# Mutational analysis of an antibody Fv designed against superoxide dismutase

The target was a superoxide dismutase, possibly a single domain of it. Its binding site combined a largely hydrophobic helical surface with neighbouring strands and a polar, charged loop.

Target sequence: MKILCLDRPLPGATLEKYQPHLLDEVRHTWQAYKNGVVRDIYFRQDRPGVAIFLECASTDEALKALADLPLVKAGLLEFEAIPLGPFVNWELLFAPTNR

Starting Fv: VH: QVQLVQSGAEVKKPGASVKVSCKGSGYIFLLYSTHWVRQAPGQRLEWIGEIRTVSRITKYNQKFKGRVTLTVDISASTAYMELSSLRSEDTAVYYCARMLTFYIRALDIWGQGTLVTVSS VL: DVVMTQSPLSLPVTPGEPASISCRSSQSLVYSDGQNALNWYLQKPGQSPQLLIYGASTRFSGVPDRFSGSGSGTDFTLKISRVEAEDVGVYYCMQTFGRPYTFGQGTKVEIK

Here is the predicted structure of the unmutated complex.
């Protein structure tokens, strides 16, 4: 199942607290990408933050996987998890037409 | 120590160009975007634009588009601002500053400023 | 462009007394995560601007706790609980919600 995860800062997140974790955050994200858990990651352009596409069985498993990230462990970020399914309306292109 | 050190003051004639350098030290240069801000005498601070170090993506204040070029030299940890077709109203102190753009949009460390004087 | 309007533009203060500076934006500065893209700077005489507050209310490292920021959306306030002589200079609010990033006119704080 594809899970879209969107971050937000927690109370007390500061520049000073982010800075020491940023390299390790990239390293952990890379491991999760190689392991097939993270499929895509993007920086948001409308505000500071990331959008992460995970392949997991549930939203709970997605959040559990993200709990290993240094910024989450440091209490600086949390994630919202949004379960996604295929766009089934593509099938309408192949439906018999009565018109 | 985190710092941004800018090149020295410049005196230019109308129609000329100026290139100001901004050397960063004491931080991971690639993690930050570099921004440029100017302050004309008696005027408010005015954002000129930004450059993202890894991608070289630039964003310009439309007021300066066509006259300003932002570049970086990663091996020297240095950002540059070039302003062309100078006018007397371009007389200002030009600042560089850094931003951790994708985490917190704030200019946390500033250079010392570079006075550019445009006079006949 | 987002217009930033500060009030007052000149603020003479007695040392030890509180000061308050208002900043209003022409549009909301709230991101979808609830964070405000509003920062406060102090430019002391002859110096570069220095960051005081970001995200409307978060103090930058090393900034004394007599400085506090509040507000959300379009109306923001910087407060100094007890002004000291070293606090003189021009205070600017800045929005980083949308490009071009814009500053208020500045508020000159001086000892009377």
């Amino acid at each position: 199942m594809k899970i879209l995860c969107l971050d937000r800062p927690l109370p007390g997140a500061t520049l000073e607290k982010y800075q020491p974790h940023l390299l390790d955050e990239v390293r952990h994200t890379w491991q999760a990408y190689k392991n097939g858990v993270v499929r895509d990651i993007y920086f948001r352009q409308d505000r500071p933050g990331v959008a992460i596409f995970l392949e997991c069985a549930s939203t709970d498993e997605a959040l559990k996987a993200l709990a290993d990230l240094p910024l989450v462990k440091a209490g600086l970020l949390e994630f919202e998890a949004i379960p996604l399914g295929p766009f089934v309306n593509w099938e309408l292109l192949f439906a018999p037409t009565n018109r | 120590q985190v710092q941004l050190v800018q090149s020295g003051a410049e005196v230019k004639k109308p129609g000329a160009s100026v290139k100001v350098s901004c050397k960063g030290s004491g931080y991971i240069f690639l993690l930050y975007s570099t921004h440029w801000v100017r302050q004309a005498p008696g005027q408010r601070l005015e954002w000129i634009g930004e450059i993202r170090t890894v991608s070289r993506i630039t964003k310009y204040n439309q007021k300066f588009k066509g006259r300003v070029t932002l570049t970086v030299d990663i091996s020297a940890s240095t950002a540059y601002m070039e302003l062309s077709s100078l006018r007397s109203e371009d007389t200002a102190v030009y600042y560089c500053a850094r931003m951790l753009t994708f985490y917190i949009r704030a200019l946390d460390i500033w250079g010392q400023g570079t006075l550019v004087t445009v006079s006949s | 462009d987002v217009v930033m309007t500060q009030s007052p533009l000149s603020l003479p203060v007695t040392p030890g007394e509180p000061a308050s500076i208002s900043c209003r934006s022409s549009q909301s500065l709230v991101y979808s995560d609830g964070q405000n893209a509003l920062n406060w700077y102090l430019q002391k005489p002859g110096q570069s601007p220095q960051l005081l507050i970001y995200g409307a209310s978060t103090r930058f490292s090393g900034v004394p706790d007599r400085f506090s920021g509040s507000g959300s959306g379009t109306d923001f306030t910087l407060k100094i609980s007890r002004v000291e002589a070293e606090d003189v200079g021009v205070y600017y609010c800045m929005q980083t919600f949308g490009r071009p990033y814009t500053f208020g006119q500045g508020t000159k704080v001086e000892i009377k």

Numbering is sequential along each chain, not by an antibody scheme. Binder residues are labelled heavy or light, and all others belong to the target.

In the starting design, heavy CDR-H3 lay across target L15, Y18, L22 and F43, while light CDR-L1 met P9, R47 and P48. Each variant was built on the best design so far, called the working design, and compared with it. All structures and binding effects described here, however plausible, were computed and not measured.

## Heavy L100E, F102I and R105G with light Y31D

When these four mutations were made, the Fv was predicted to bind far worse. The original residues had touched L15 and L22 (heavy L100), F43 and G49 (heavy F102), P48 (heavy R105), and R47 and P48 (light Y31). The variant could not be placed reliably on the target. A carboxylate among leucines was a plausible liability, but its effect was not isolated.

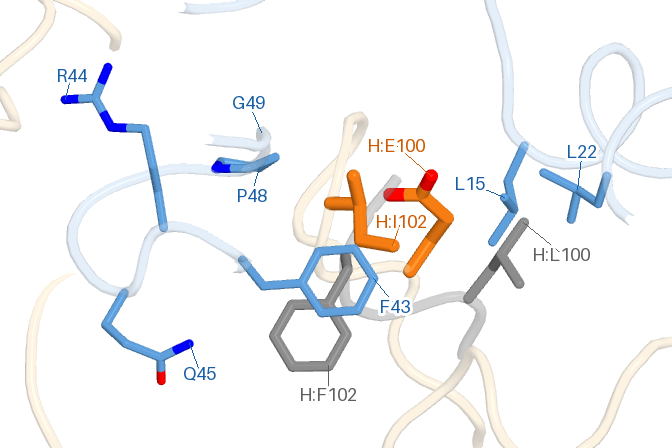
Heavy F102I and L100E near target L15, L22 and F43, with old side chains gray, new ones orange and target residues blue. These views use one predicted model apiece and draw its polar contacts as dashes; the text counts only contacts that most of the models share.

## Heavy Y32F, L100I and Y103T with light S32Y

This variant looked like a large step backward in predicted binding, and its orientation was uncertain. It removed the heavy Y32 hydroxyl, a likely source of the hydrogen bond to Q19, and the heavy Y103 ring that lay against Y18, L22 and F43. It also altered heavy L100 and the light serine bonded to R47, so no single cause could be assigned.

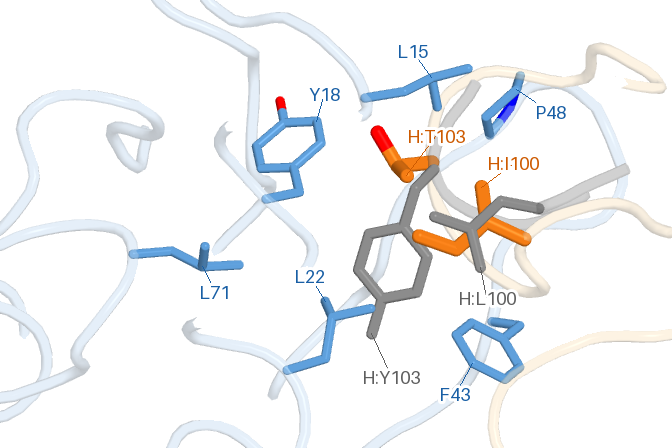
Heavy Y103T and L100I near target L15, Y18, L22 and F43.

## Heavy Y32W, R52Y and L100V with light Y31P

Predicted affinity fell sharply with this set, and no dependable complex emerged. Heavy R52 had made no lasting contact, but the other positions had engaged Q19, the helical leucines and the R47–P48 loop. Valine may have reached less far than leucine, and proline may have distorted CDR-L1.

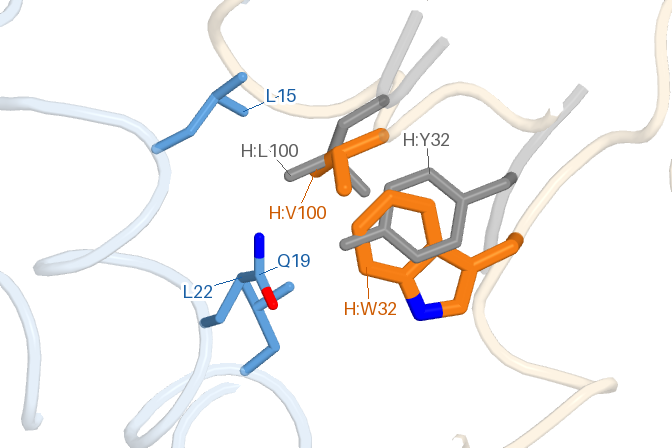
Heavy L100V and Y32W near target L15, Q19 and L22.

## Heavy F102L with light D33A

With this pair in place, the Fv was expected to bind much more weakly. Heavy F102 had rested on F43, and light D33 had touched P9 and formed a salt bridge with R47. The new contacts could not be established, but alanine offered neither a charge nor much surface to replace those of aspartate.

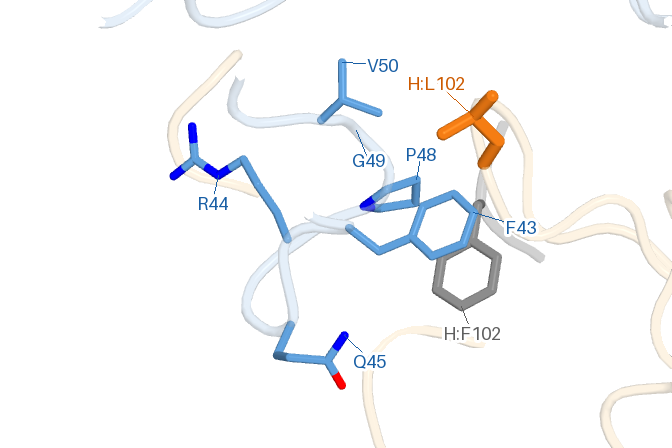
Heavy F102L near target F43, P48 and G49.

## Heavy L31T with light Y31H, S32E and D33R

These mutations amounted to a major predicted setback and left the binding mode unresolved. Heavy L31 had contacted L22, and all the mutated light residues had engaged R47. Light D33R put a positive charge where an acid had paired with that arginine, making repulsion one possible cause.

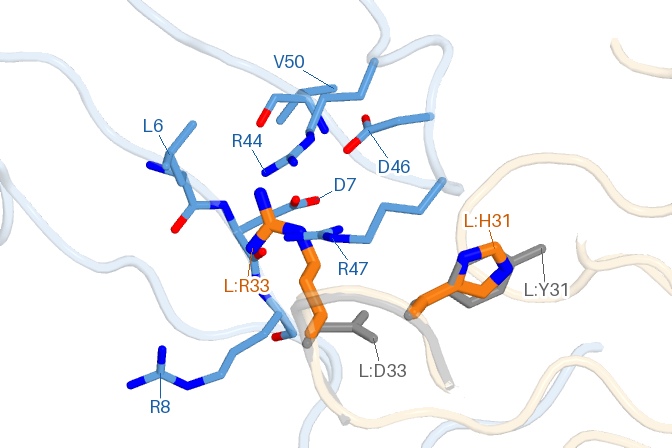
Light D33R and Y31H, laid onto the earlier design's pose, near target R8, D46 and R47.

## Heavy Y103K with light S32Q

Computed affinity diminished relative to the working design. Heavy K103 formed a salt bridge with D7 and still touched Y18, but lacked the tyrosine's contacts with L22 and F43. Light Q32 lost the hydrogen bond to R47. The new ion pair apparently did not repay these losses, and the starting Fv remained the working design.

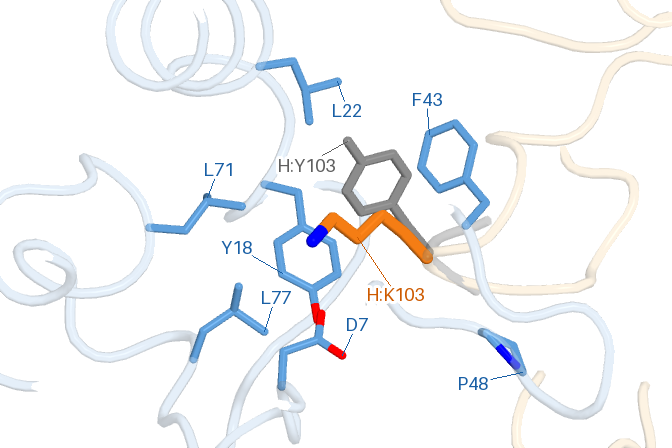
Heavy Y103K near target D7, Y18, L22 and F43.

## Heavy F102G with light S32D

Once these two mutations were made, the Fv was predicted to bind better. Light D32 replaced a hydrogen bond to R47 with salt bridges to R44 and R47, despite lying near the like-charged D46. Heavy G102 gave up packing against F43 but kept the backbone hydrogen bond with G49, which required no side chain. Heavy T101 now met F43 and heavy Y103 reached V50, while heavy I104 left T14.

Better charge pairing, a CDR-H3 freer to settle, or both could have explained the gain. Both mutations were carried forward.

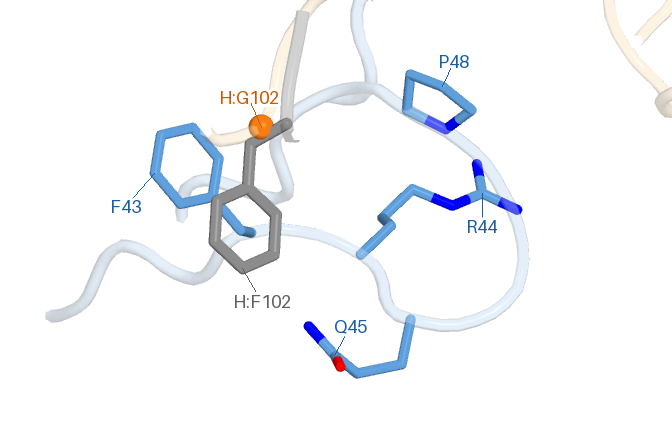
Heavy F102G near target F43, R44, Q45 and P48.

## Heavy D108I with light F60Y

This variant looked far weaker in the predictions. Both positions still contacted L15, although heavy Y103 lost V50 and L71. An aspartate at the base of CDR-H3 often supports the loop's conformation, so an indirect effect was possible, but light F60Y could also have contributed.

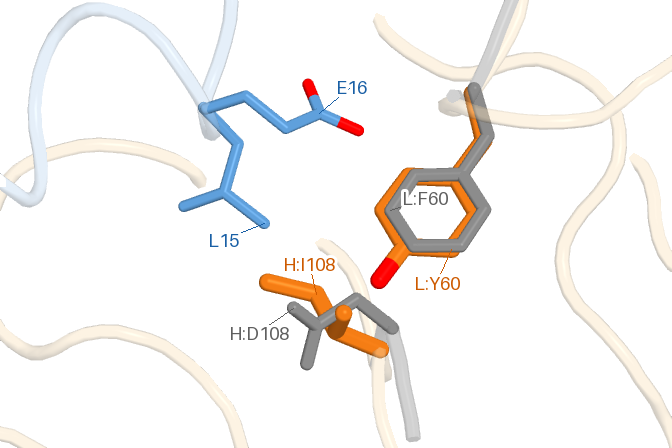
Heavy D108I and light F60Y near target L15 and E16.

## Heavy L31M and D108Q

Modelled affinity dropped far below that of the working design. Heavy M31 still touched L22 and heavy Q108 still touched L15, so the contacts did not explain the result. Loss of heavy D108 was shared with the preceding variant, suggesting that the aspartate mattered beyond its packing.

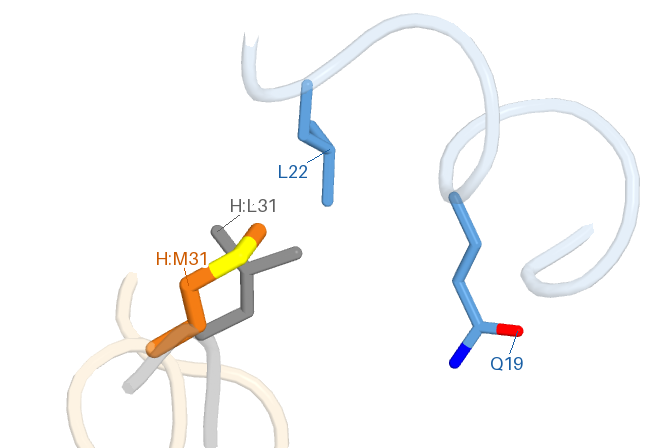
Heavy L31M near target Q19 and L22.

## Heavy L31F, I57E and R105W with light D33Y

With these substitutions, the Fv was expected to bind more tightly. Heavy F31 added L23 to the existing L22 contact. Heavy W105 spread along Q45, D46, R47 and P48, where arginine had met only P48. Light Y33 surrendered the salt bridge to R47 but lay against R8, P9 and R47. Heavy position 57 made no persistent contact before or after. Elsewhere, heavy I104 regained T14 and heavy L100 lost L22.

Aromatic rings can cover proline and the flat or aliphatic parts of polar side chains, which probably suited this surface. All four mutations entered the working design.

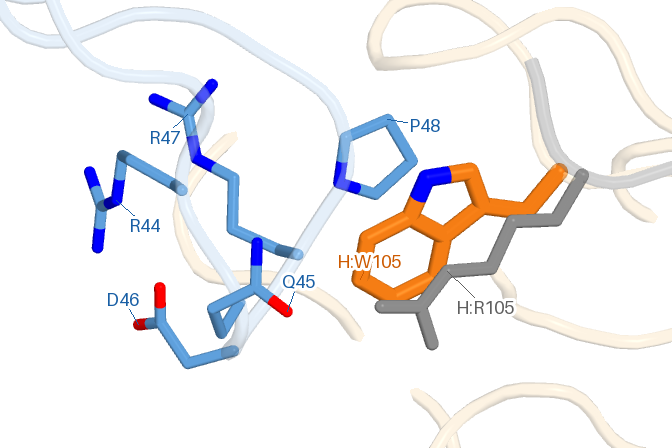
Heavy R105W near target Q45, D46, R47 and P48.

## Heavy K59Q with light Y33I

This pair looked essentially neutral for predicted binding. Light I33 retained the contacts with R8, P9 and R47, suggesting that a ring was not essential there. Heavy Q59 lost a marginal contact with Q45, and heavy L100 recovered L22. Neither mutation was kept.

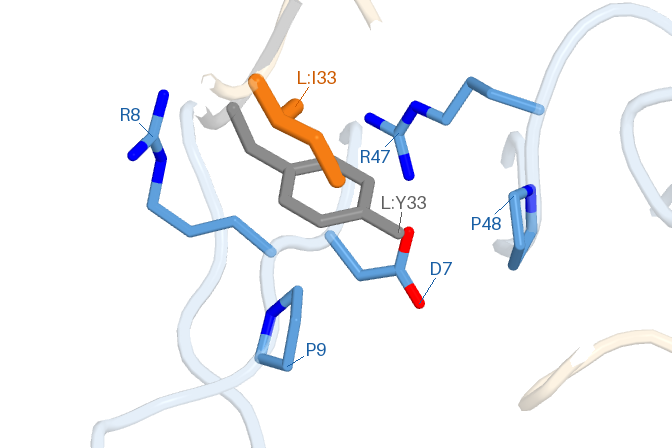
Light Y33I near target R8, P9 and R47.

## Heavy T101F and W105I with light T58Y and R99S

Predicted affinity was greatly reduced by this combination. Heavy I105 held only P48, abandoning Q45, D46 and R47, while heavy F101 stayed on F43. The light mutations altered only glancing contacts. Heavy Y32 and L100 gained packing against Q19 and Y18, respectively, but heavy I104 lost T14 and light S61 lost a hydrogen bond to E16. Removal of the broad tryptophan surface was a likely, though unisolated, cause.

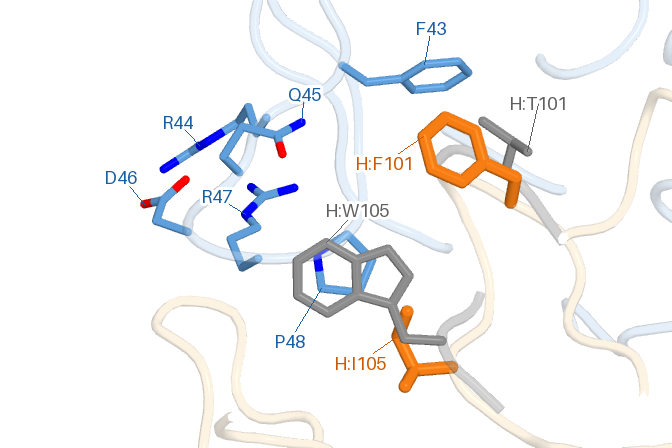
Heavy W105I and T101F near target F43, Q45, R47 and P48.

## Heavy F31M with light Y33W, Y54L and F60K

When this set was introduced, the Fv was predicted to bind worse. Heavy M31 and light W33 kept their predecessors' partners. However, light L54 and K60 both left L15, merely grazing A13 and E16, and the light Y54 hydrogen bond to the L15 backbone disappeared. The light D32 salt bridges and the light S61 bond to E16 were also lost. New packing by heavy L100 on L22 and light T58 on G12 evidently did not compensate.

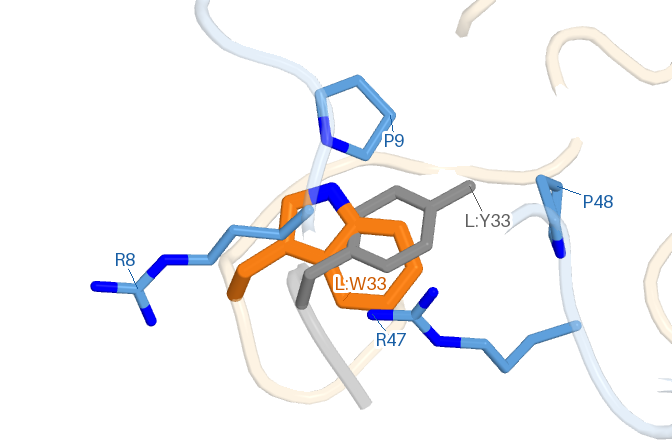
Light Y33W near target R8, P9, R47 and P48.

## Heavy A106V with light R99L

This variant looked like an improvement in computed binding. Heavy V106 reached L15, whereas alanine had made no stable contact, so the larger side chain plausibly filled a hydrophobic gap. Light L99 lost the arginine's faint contact with Q45, which now formed a hydrogen bond with heavy K59. Heavy L100 regained L22 and heavy I104 lost T14. The mutations were not tested apart, and both were carried forward.

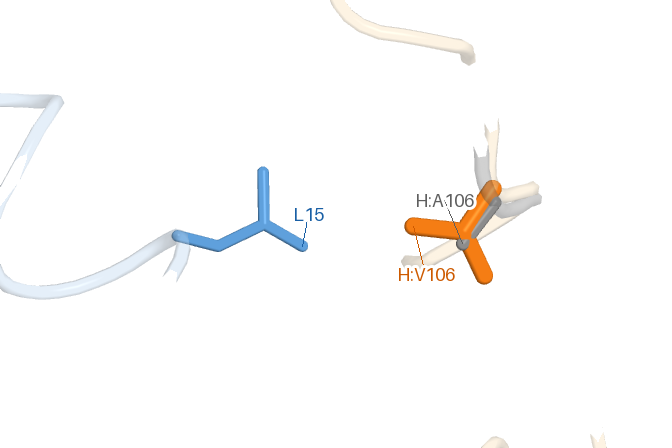
Heavy A106V near target L15.

## Heavy R98S with light Y33F

Expected affinity declined against the working design. Light F33 kept P9 and R47 but exchanged R8 for P48, and heavy S98 lost a slight contact with Q19. Because isoleucine had been tolerated at light position 33, the missing hydroxyl alone was an unconvincing explanation. The lost R8 contact, or a role for heavy R98 in supporting CDR-H3, may have mattered more.

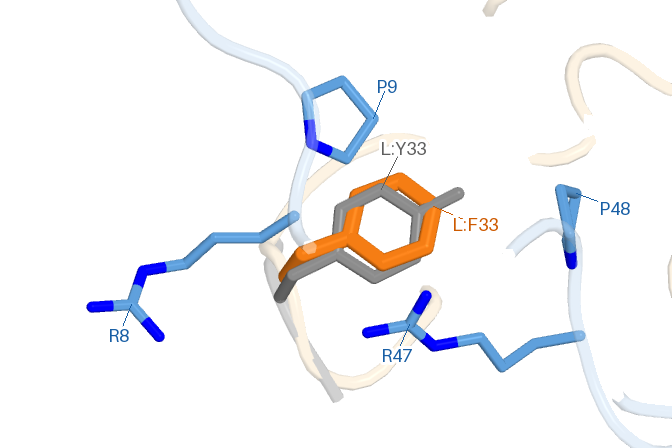
Light Y33F near target R8, P9, R47 and P48.

## Heavy T101V with light G98Q

With these two mutations, the Fv was predicted to bind about equally well. Heavy V101, similar in shape to threonine, preserved the contact with F43, and light position 98 had no consistent target partner in either form. The working design was left unchanged.

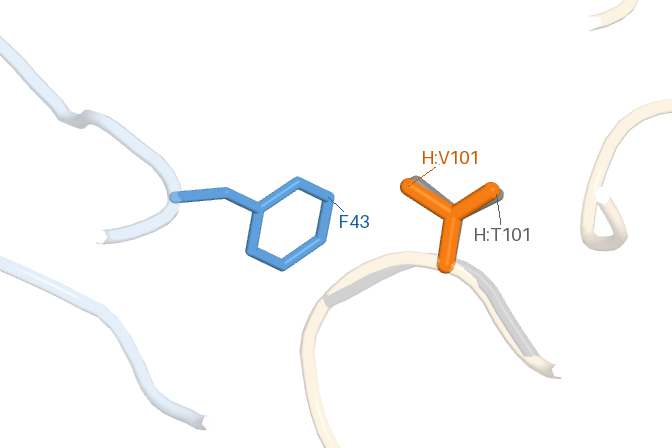
Heavy T101V near target F43.

## The resulting design and the target's preferences

The best design overall arose from the variant that added heavy A106V and light R99L. It also carried heavy L31F, I57E, F102G and R105W and light S32D and D33Y. It was predicted to bind far better than the starting Fv, and its interface was modelled with confidence.

Final Fv: VH: QVQLVQSGAEVKKPGASVKVSCKGSGYIFLFYSTHWVRQAPGQRLEWIGEIRTVSRETKYNQKFKGRVTLTVDISASTAYMELSSLRSEDTAVYYCARMLTGYIWVLDIWGQGTLVTVSS VL: DVVMTQSPLSLPVTPGEPASISCRSSQSLVYDYGQNALNWYLQKPGQSPQLLIYGASTRFSGVPDRFSGSGSGTDFTLKISRVEAEDVGVYYCMQTFGLPYTFGQGTKVEIK

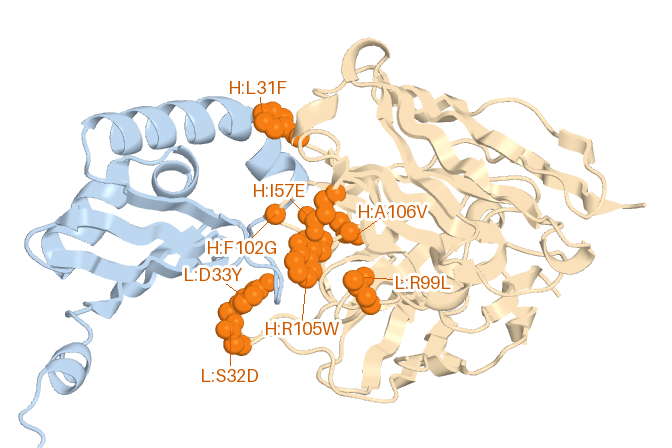
The whole final complex, with the target pale blue, the binder pale orange and side chains that differ from the start shown as orange spheres.

On the helical surface, the predictions favored hydrophobic coverage. Heavy L100, I104 and V106 and light Y54 and F60 surrounded L15, heavy F31 covered L22 and L23, and the heavy Y103 ring sat among Y18, L22, F43, V50, L71 and L77. Hydrogen bonds from heavy Y32 to Q19, light Y54 to the L15 backbone and light S61 to E16 bordered this patch.

At the charged loop, they favored an acid combined with broad packing: light D32 against R44 and R47, heavy W105 along Q45 to P48, light Y31 on R47 and P48, and tyrosine or isoleucine at light 33 against R8, P9 and R47. Glycine sufficed at heavy 102 for the backbone bond to G49, and threonine or valine at heavy 101 served against F43.

The predictions disfavored variants that replaced heavy L100, Y103 or D108 or light Y31, shrank heavy W105, withdrew light Y54 and F60 from L15, or put arginine at light 33 beside R47. Every variant combined mutations, so these preferences for individual positions remain inferences.